User: The target is an HTH arsR-type domain-containing protein from Pseudomonadota, possibly just one domain of it. What site does this nanobody cover?

Target: MEKMDAIAKLSALAQPTRLDIYLAIARAKKGITSTEVAEQTGTMPTNTSVHLSILRNAGLVSSTKAGRTVTYRADGDALQTLSRFLIDAVG

Starting nanobody: EVQLVESGGGLVQPGRSLTLSCAASGSVGIVIFEGWYRQAPGKQRELVAAILLVGLIYADSVKGRFTISRDNAKNSIYLQMNSLRPEDTALYYCARVYFNDYLYFYWGQGTQVTVSS

Co-folded model of the target and the binder:
């Protein structure tokens, strides 16, 4: 993982509410909707949408649409690569 | 400014247990990595266990015997080491990485664990 990509992902996670949203998505094995994430994190729906956009733009989550339902999932490769970057950076 | 202080090392017999502690003072951002490393004489430093934002990592040699944990109120992490073996003899260090627009790396001074008859 390139340093600039790692920093972009860390910047996206460096906000308490957005981190909570990310973790809720990462724990959801079959994906999760924005409504479910908002409920689980106690976040207002309009704020949840903004945070999801930031996470998606950083490559930390992806979404799929089936009919009227949008489902979010954490990018497993991004997590593993970021983890390895941090482990290697610590030494 | 952050300082990390390890404690809990010592001399123990094989098969016994120890708990290491690492207390952090201060903060410079969001904690994104906390872990235990060890370095045995004549060997390279190796990761033992870590807490990342989204999970735990253990070295294969310690899985099932060691458990890492965190106490947020005390700003501390712990390493519970069970069923200790002579091969676990090493200087154990804690490390922490913070993020606040940049990455900030901190190491403790280390605590010695010696497993011997």
């Amino acid at each position: 993982m390139e340093k600039m990509d790692a920093i972009a992902k860390l910047s996206a996670l460096a906000q308490p509410t957005r981190l909570d949203i990310y973790l809720a998505i990462a724990r959801a094995k079959k994906g999760i909707t924005s409504t479910e994430v908002a409920e689980q994190t106690g976040t207002m729906p309009t704020n949840t949408s903004v945070h999801l956009s930031i996470l998606r733009n950083a490559g930390l989550v992806s979404s799929t649409k089936a009919g009227r339902t949008v489902t979010y999932r954490a990018d497993g490769d991004a997590l593993q690569t970021l983890s390895r970057f941090l482990i290697d950076a610590v030494g | 400014e952050v300082q990390l202080v390890e404690s809990g090392g010592g001399l123990v017999q094989p098969g016994r247990s120890l708990t290491l502690s690492c207390a952090a003072s201060g903060s410079v951002g969001i904690v994104i990595f906390e872990g235990w490393y060890r370095q045995a004489p004549g060997k390279q430093r190796e990761l033992v266990a870590a807490i990342l934002l989204v999970g735990l990592i253990y070295a294969d040699s310690v899985k099932g015997r060691f458990t890492i944990s965190r106490d947020n109120a005390k700003n501390s992490i712990y390493l519970q080491m069970n069923s200790l073996r002579p091969e676990d003899t090493a200087l154990y260090y804690c490390a922490r990485v913070y993020f606040n627009d940049y990455l900030y790396f901190y190491w403790g001074q280390g605590t010695q664990v010696t497993v011997s008859s």

Reply: It covers a mostly hydrophobic, helical surface, including target L10, L13 and L19 near one end of the chain and L79, L86, I87 and V90 near the other. All three CDR loops and some framework residues take part. The structures here are computed, so every effect on binding is a prediction, not a measurement.

User: What does F105L do in the first round?

Reply: Binder F105, in CDR3, rests against target A89 and V90. The edit is predicted to be deleterious. No reliable pose emerges, but leucine may cover this patch less well than a flat ring. The start remains the working design.

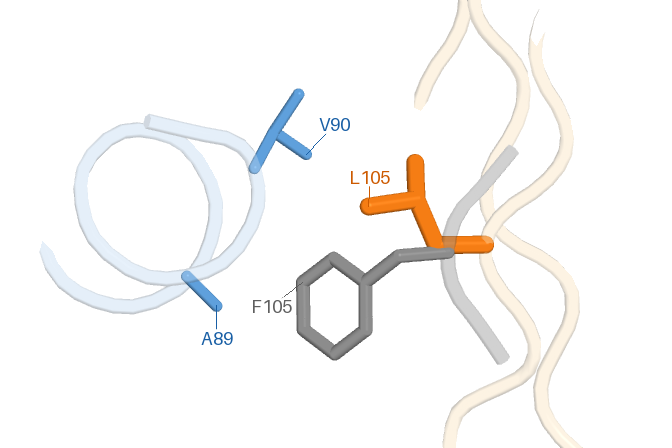
F105L beside target A89 and V90, with the old side chain gray, the new one orange and target residues blue. Throughout, dashed lines are the polar contacts of just the one model drawn; the description keeps to bonds found in a majority of the models.

User: And L53V?

Reply: In CDR2, L53 touches target L13 and L19. Predicted affinity falls, so leucine stays. The variant cannot be placed with confidence; valine is perhaps too short to reach those leucines.

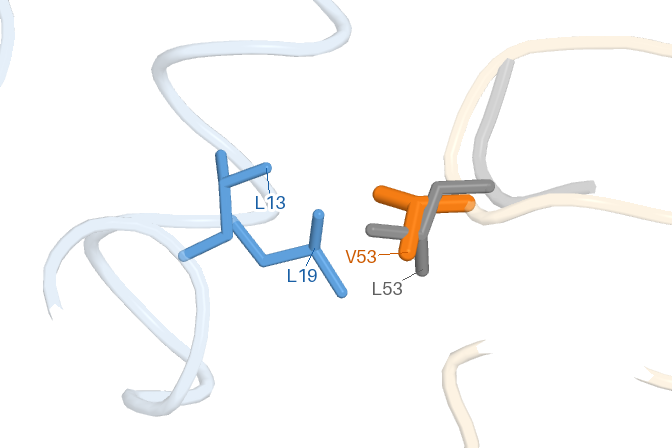
L53V beside target L13 and L19.

User: What about G29F/L56P?

Reply: Neither G29 in CDR1 nor L56 in CDR2 touches the target consistently. The predicted effect is negative, and the pair is dropped. The pose is uncertain. Losing glycine or adding proline could distort a loop, but neither edit can be singled out.

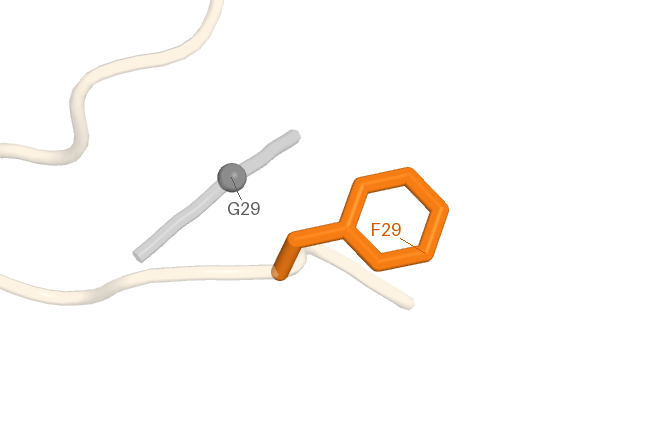
G29F, with no target residue close enough to draw.

User: How does V54I fare?

Reply: V54 in CDR2 meets target Y22, L23 and L79. The edit is predicted to be neutral and is not kept. Isoleucine retains only L79, and binder I32 loses target L86, so the contacts do not explain the tie.

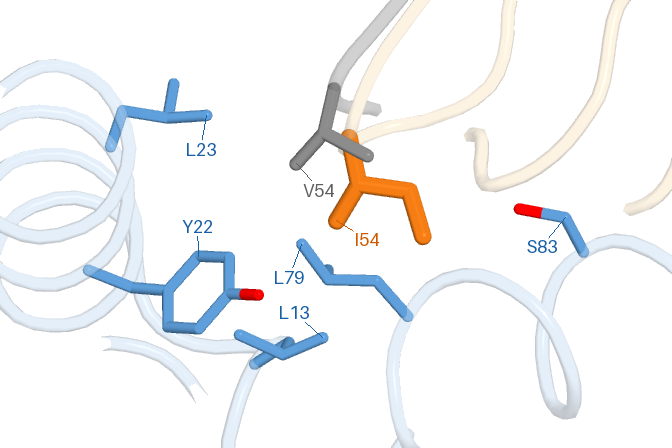
V54I among target L13, Y22, L23, L79 and S83.

User: And I30V?

Reply: I30 in CDR1 lies against target A14. Predicted affinity holds about steady. Valine also reaches A14, suggesting that the extra methyl group adds little. The working design keeps I30.

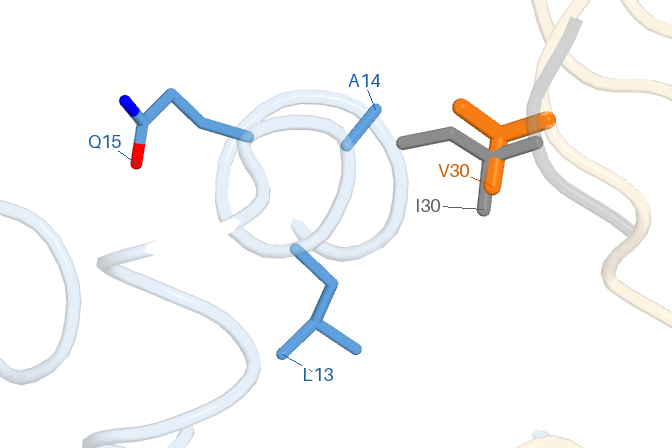
I30V near target L13, A14 and Q15.

User: What happens with A95F?

Reply: A95, at the base of CDR3, only grazes target V90. The predicted effect is neutral, so alanine stays. Phenylalanine settles against V90, binder F33 and V54 gain target L86 and A26 respectively, and binder Y37 hydrogen-bonds to the target's G91 backbone. Binder L47 loses target I87, which may offset those gains.

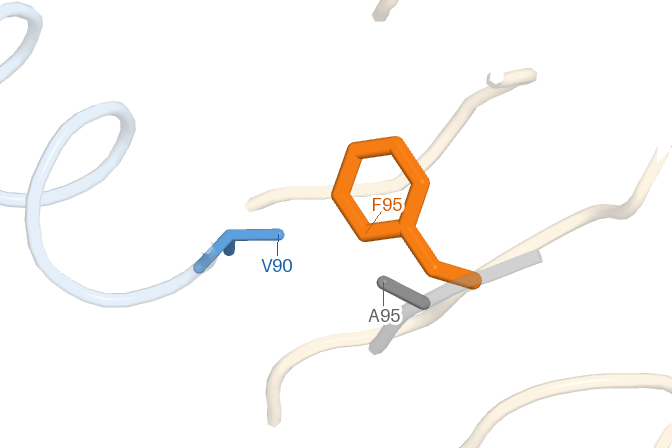
A95F beside target V90.

User: What about F99L?

Reply: F99 in CDR3 spans target I7, L10, S11 and A14. The edit is predicted to be beneficial and enters the working design. Leucine keeps L10 and S11. Binder F33 gains target L86, binder Y102 reaches target K3, and binder Y37 hydrogen-bonds to the target's I87 backbone, though binder V54 loses target Y22 and L23. The smaller side chain may let the whole nanobody seat better.

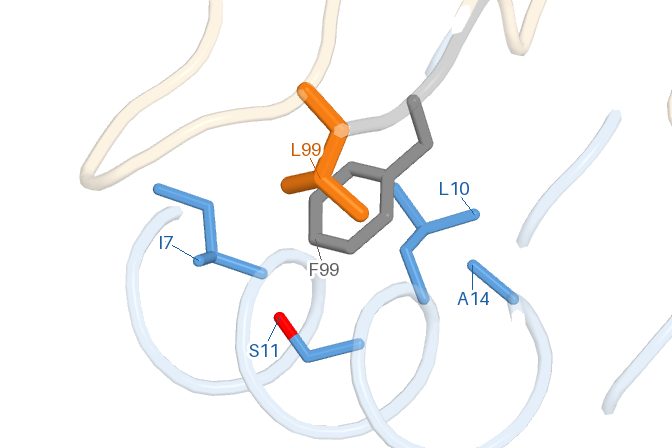
F99L beside target I7, L10, S11 and A14.

User: And L52Y?

Reply: L52 in CDR2 sits against target S83 and L86. Predicted affinity falls sharply, and leucine stays. There is no dependable pose, but tyrosine may be too bulky or polar to fit against this helix.

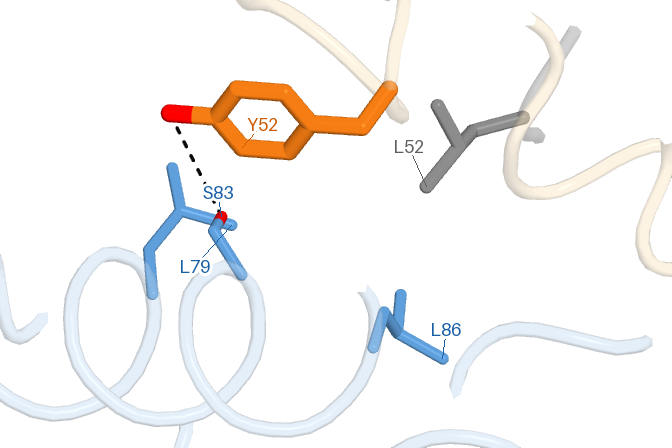
L52Y near target L79, S83 and L86.

User: What does F33T do?

Reply: F33 in CDR1 covers target L86, I87 and V90. The predicted effect is strongly negative, so the edit is dropped. Its binding geometry is unresolved; a small, polar threonine probably leaves this hydrophobic patch poorly covered.

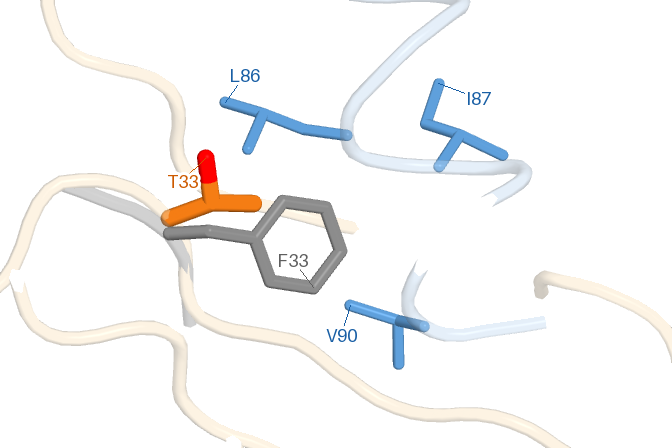
F33T laid onto the earlier design's pose, with target L86, I87 and V90.

User: How about Y102D?

Reply: Y102 in CDR3 leans on target K3 and I7. Predicted affinity rises, and the edit joins F99L. Aspartate gives up that packing for a salt bridge with K3, so charge pairing seems more useful here than an aromatic surface.

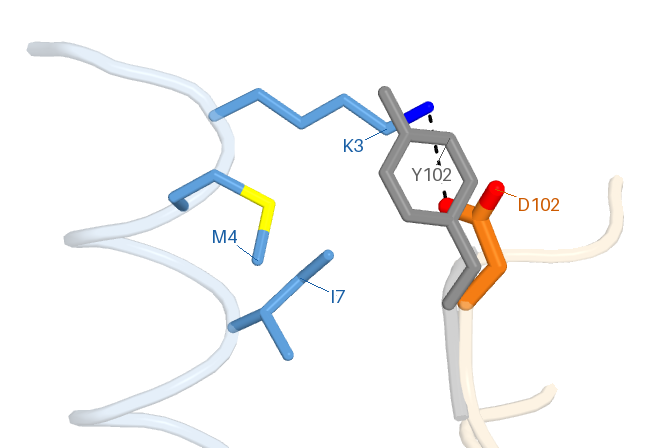
Y102D near target K3, M4 and I7.

User: And D102P at the same position?

Reply: Binder D102 holds the salt bridge to target K3. Replacing it is predicted to be strongly deleterious, so aspartate stays. No trustworthy pose results. Proline cannot pair with lysine's charge and may also bend the loop unfavorably.

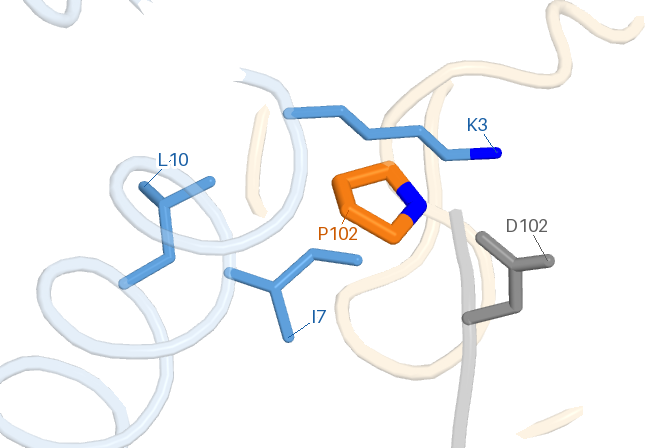
D102P laid onto the earlier design's pose, with target K3, I7 and L10.

User: What comes of L53F?

Reply: In the working design, L53 touches only target L13. This round is predicted to be neutral, and leucine remains. Phenylalanine reaches target L10, L13, L79 and L82, but the cost of fitting the ring may cancel the wider contact.

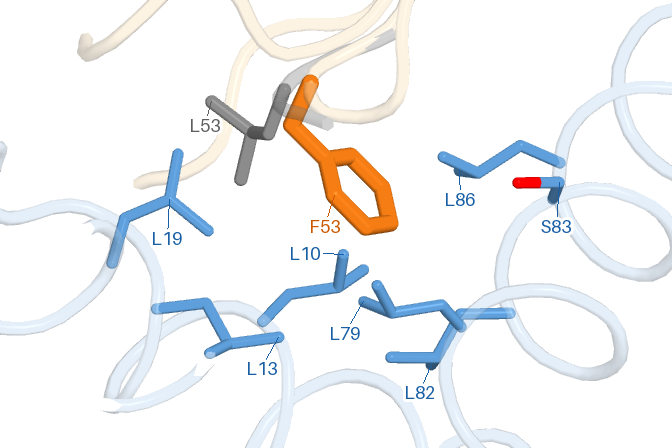
L53F among target residues including L10, L13, L79 and L82.

User: And G55F?

Reply: G55 in CDR2 has no lasting contact with the target. The predicted effect is positive, and the edit is carried forward. The ring lies on target L23 and L79, probably burying hydrophobic surface that glycine cannot. Binder V54 shifts from target L79 to L19, and binder I32 loses target L10.

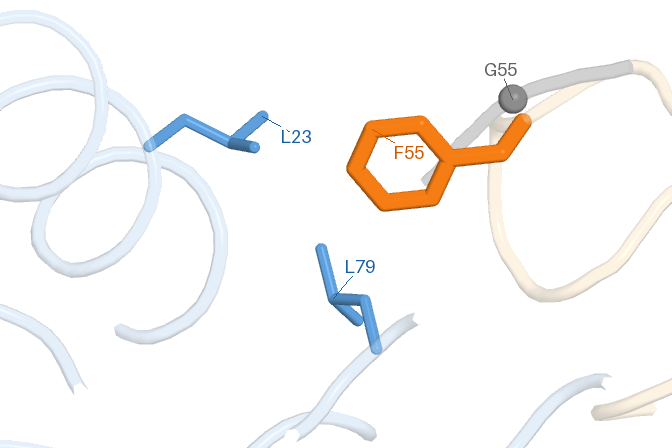
G55F beside target L23 and L79.

User: What about F33I?

Reply: Binder F33 still contacts target L86, I87 and V90. Predicted affinity falls steeply, so phenylalanine stays. The variant has no clear placement. Since isoleucine and threonine both fare badly, the ring's size and shape likely matter beyond hydrophobicity alone.

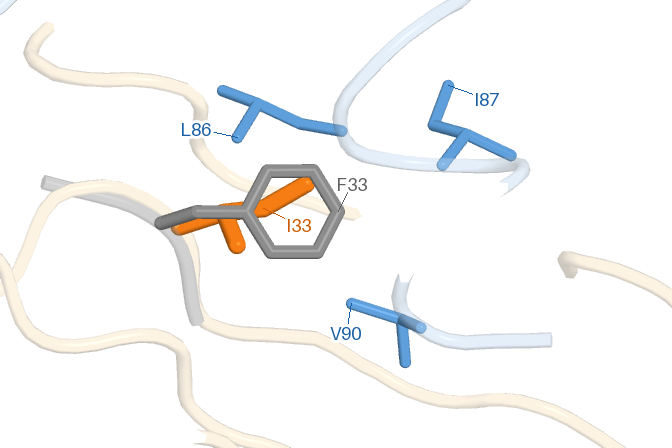
F33I beside target L86, I87 and V90.

User: How does I32V/L53I fare?

Reply: I32 in CDR1 now touches target L86, while binder L53 touches target L13 and A14. The pair is predicted to be beneficial and joins the working design. V32 meets target L10, and I53 meets target L13 and L19. Binder L52 and F55 gain target L82 and Y22 respectively, while binder L103 loses target F85. The loops may fit more snugly, though neither edit can be credited alone.

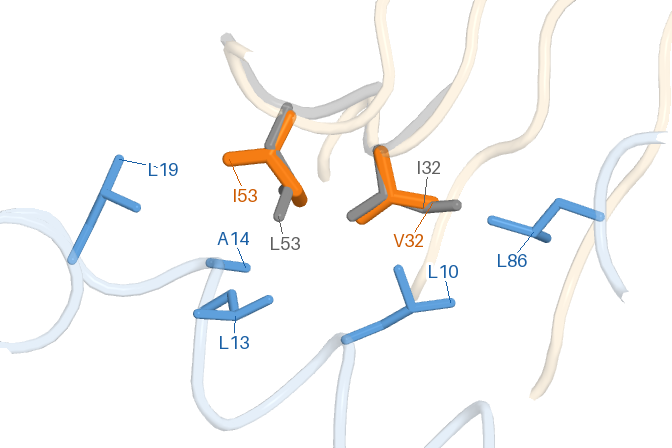
I32V/L53I among target L10, L13, A14, L19 and L86.

User: And I30W/V54M?

Reply: Binder I30 rests on target A14, and binder V54 on target L19. The predicted effect is strongly negative, and neither edit is kept. Both new side chains retain those partners, so the contacts do not explain the loss or show which edit causes it.

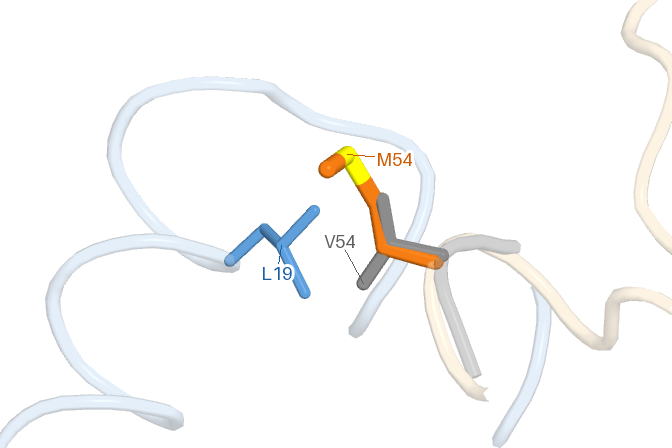
V54M beside target L19.

User: What does F105Y do?

Reply: Binder F105 still lies on target A89 and V90. Predicted affinity is about unchanged, and phenylalanine stays. Tyrosine keeps both contacts, which, set against the leucine result, suggests a preference for an aromatic ring.

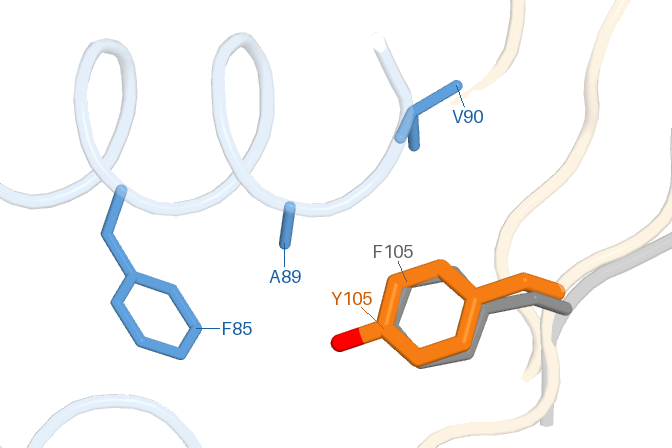
F105Y near target F85, A89 and V90.

User: Which design is best overall?

Reply: The one carrying I32V/L53I/G55F/F99L/Y102D. Its predicted affinity is far above the start's, and its interface is modeled with confidence.

Final nanobody: EVQLVESGGGLVQPGRSLTLSCAASGSVGIVVFEGWYRQAPGKQRELVAAILIVFLIYADSVKGRFTISRDNAKNSIYLQMNSLRPEDTALYYCARVYLNDDLYFYWGQGTQVTVSS

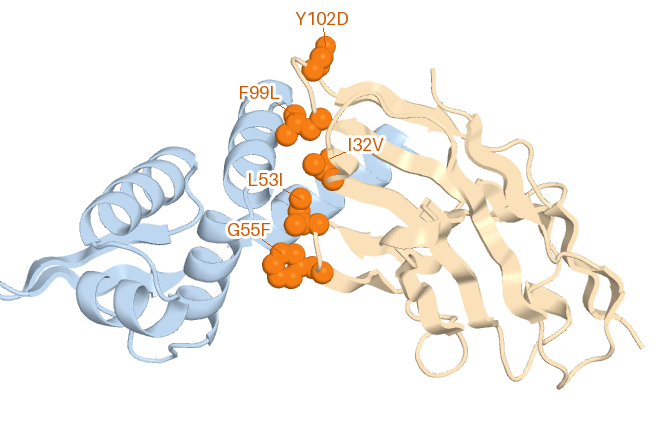
The final complex, with the target pale blue, the binder pale orange and side chains that differ from the start as orange spheres.

User: So what does this target want from a binder?

Reply: The predictions favor a closely fitted hydrophobic face, with aromatic rings at binder position 33 over target L86, I87 and V90, at 55 over Y22, L23 and L79, and at 105 over A89 and V90. Framework Y37, L47 and W107 also line the patch around target I87 and V90, though no edit tests them.

Elsewhere they favor aliphatic side chains: leucine at binder 52 against target L82 and S83, leucine at binder 99 against target I7, L10 and S11, and binder V32 together with I53. An aspartate at binder 102 complements target K3.

They argue against shrinking binder 33, and against valine at 53, leucine at 105, tyrosine at 52, proline at 102, and the pairs G29F/L56P and I30W/V54M. Touching more of the target does not by itself raise predicted affinity; the side chain's shape has to suit its position.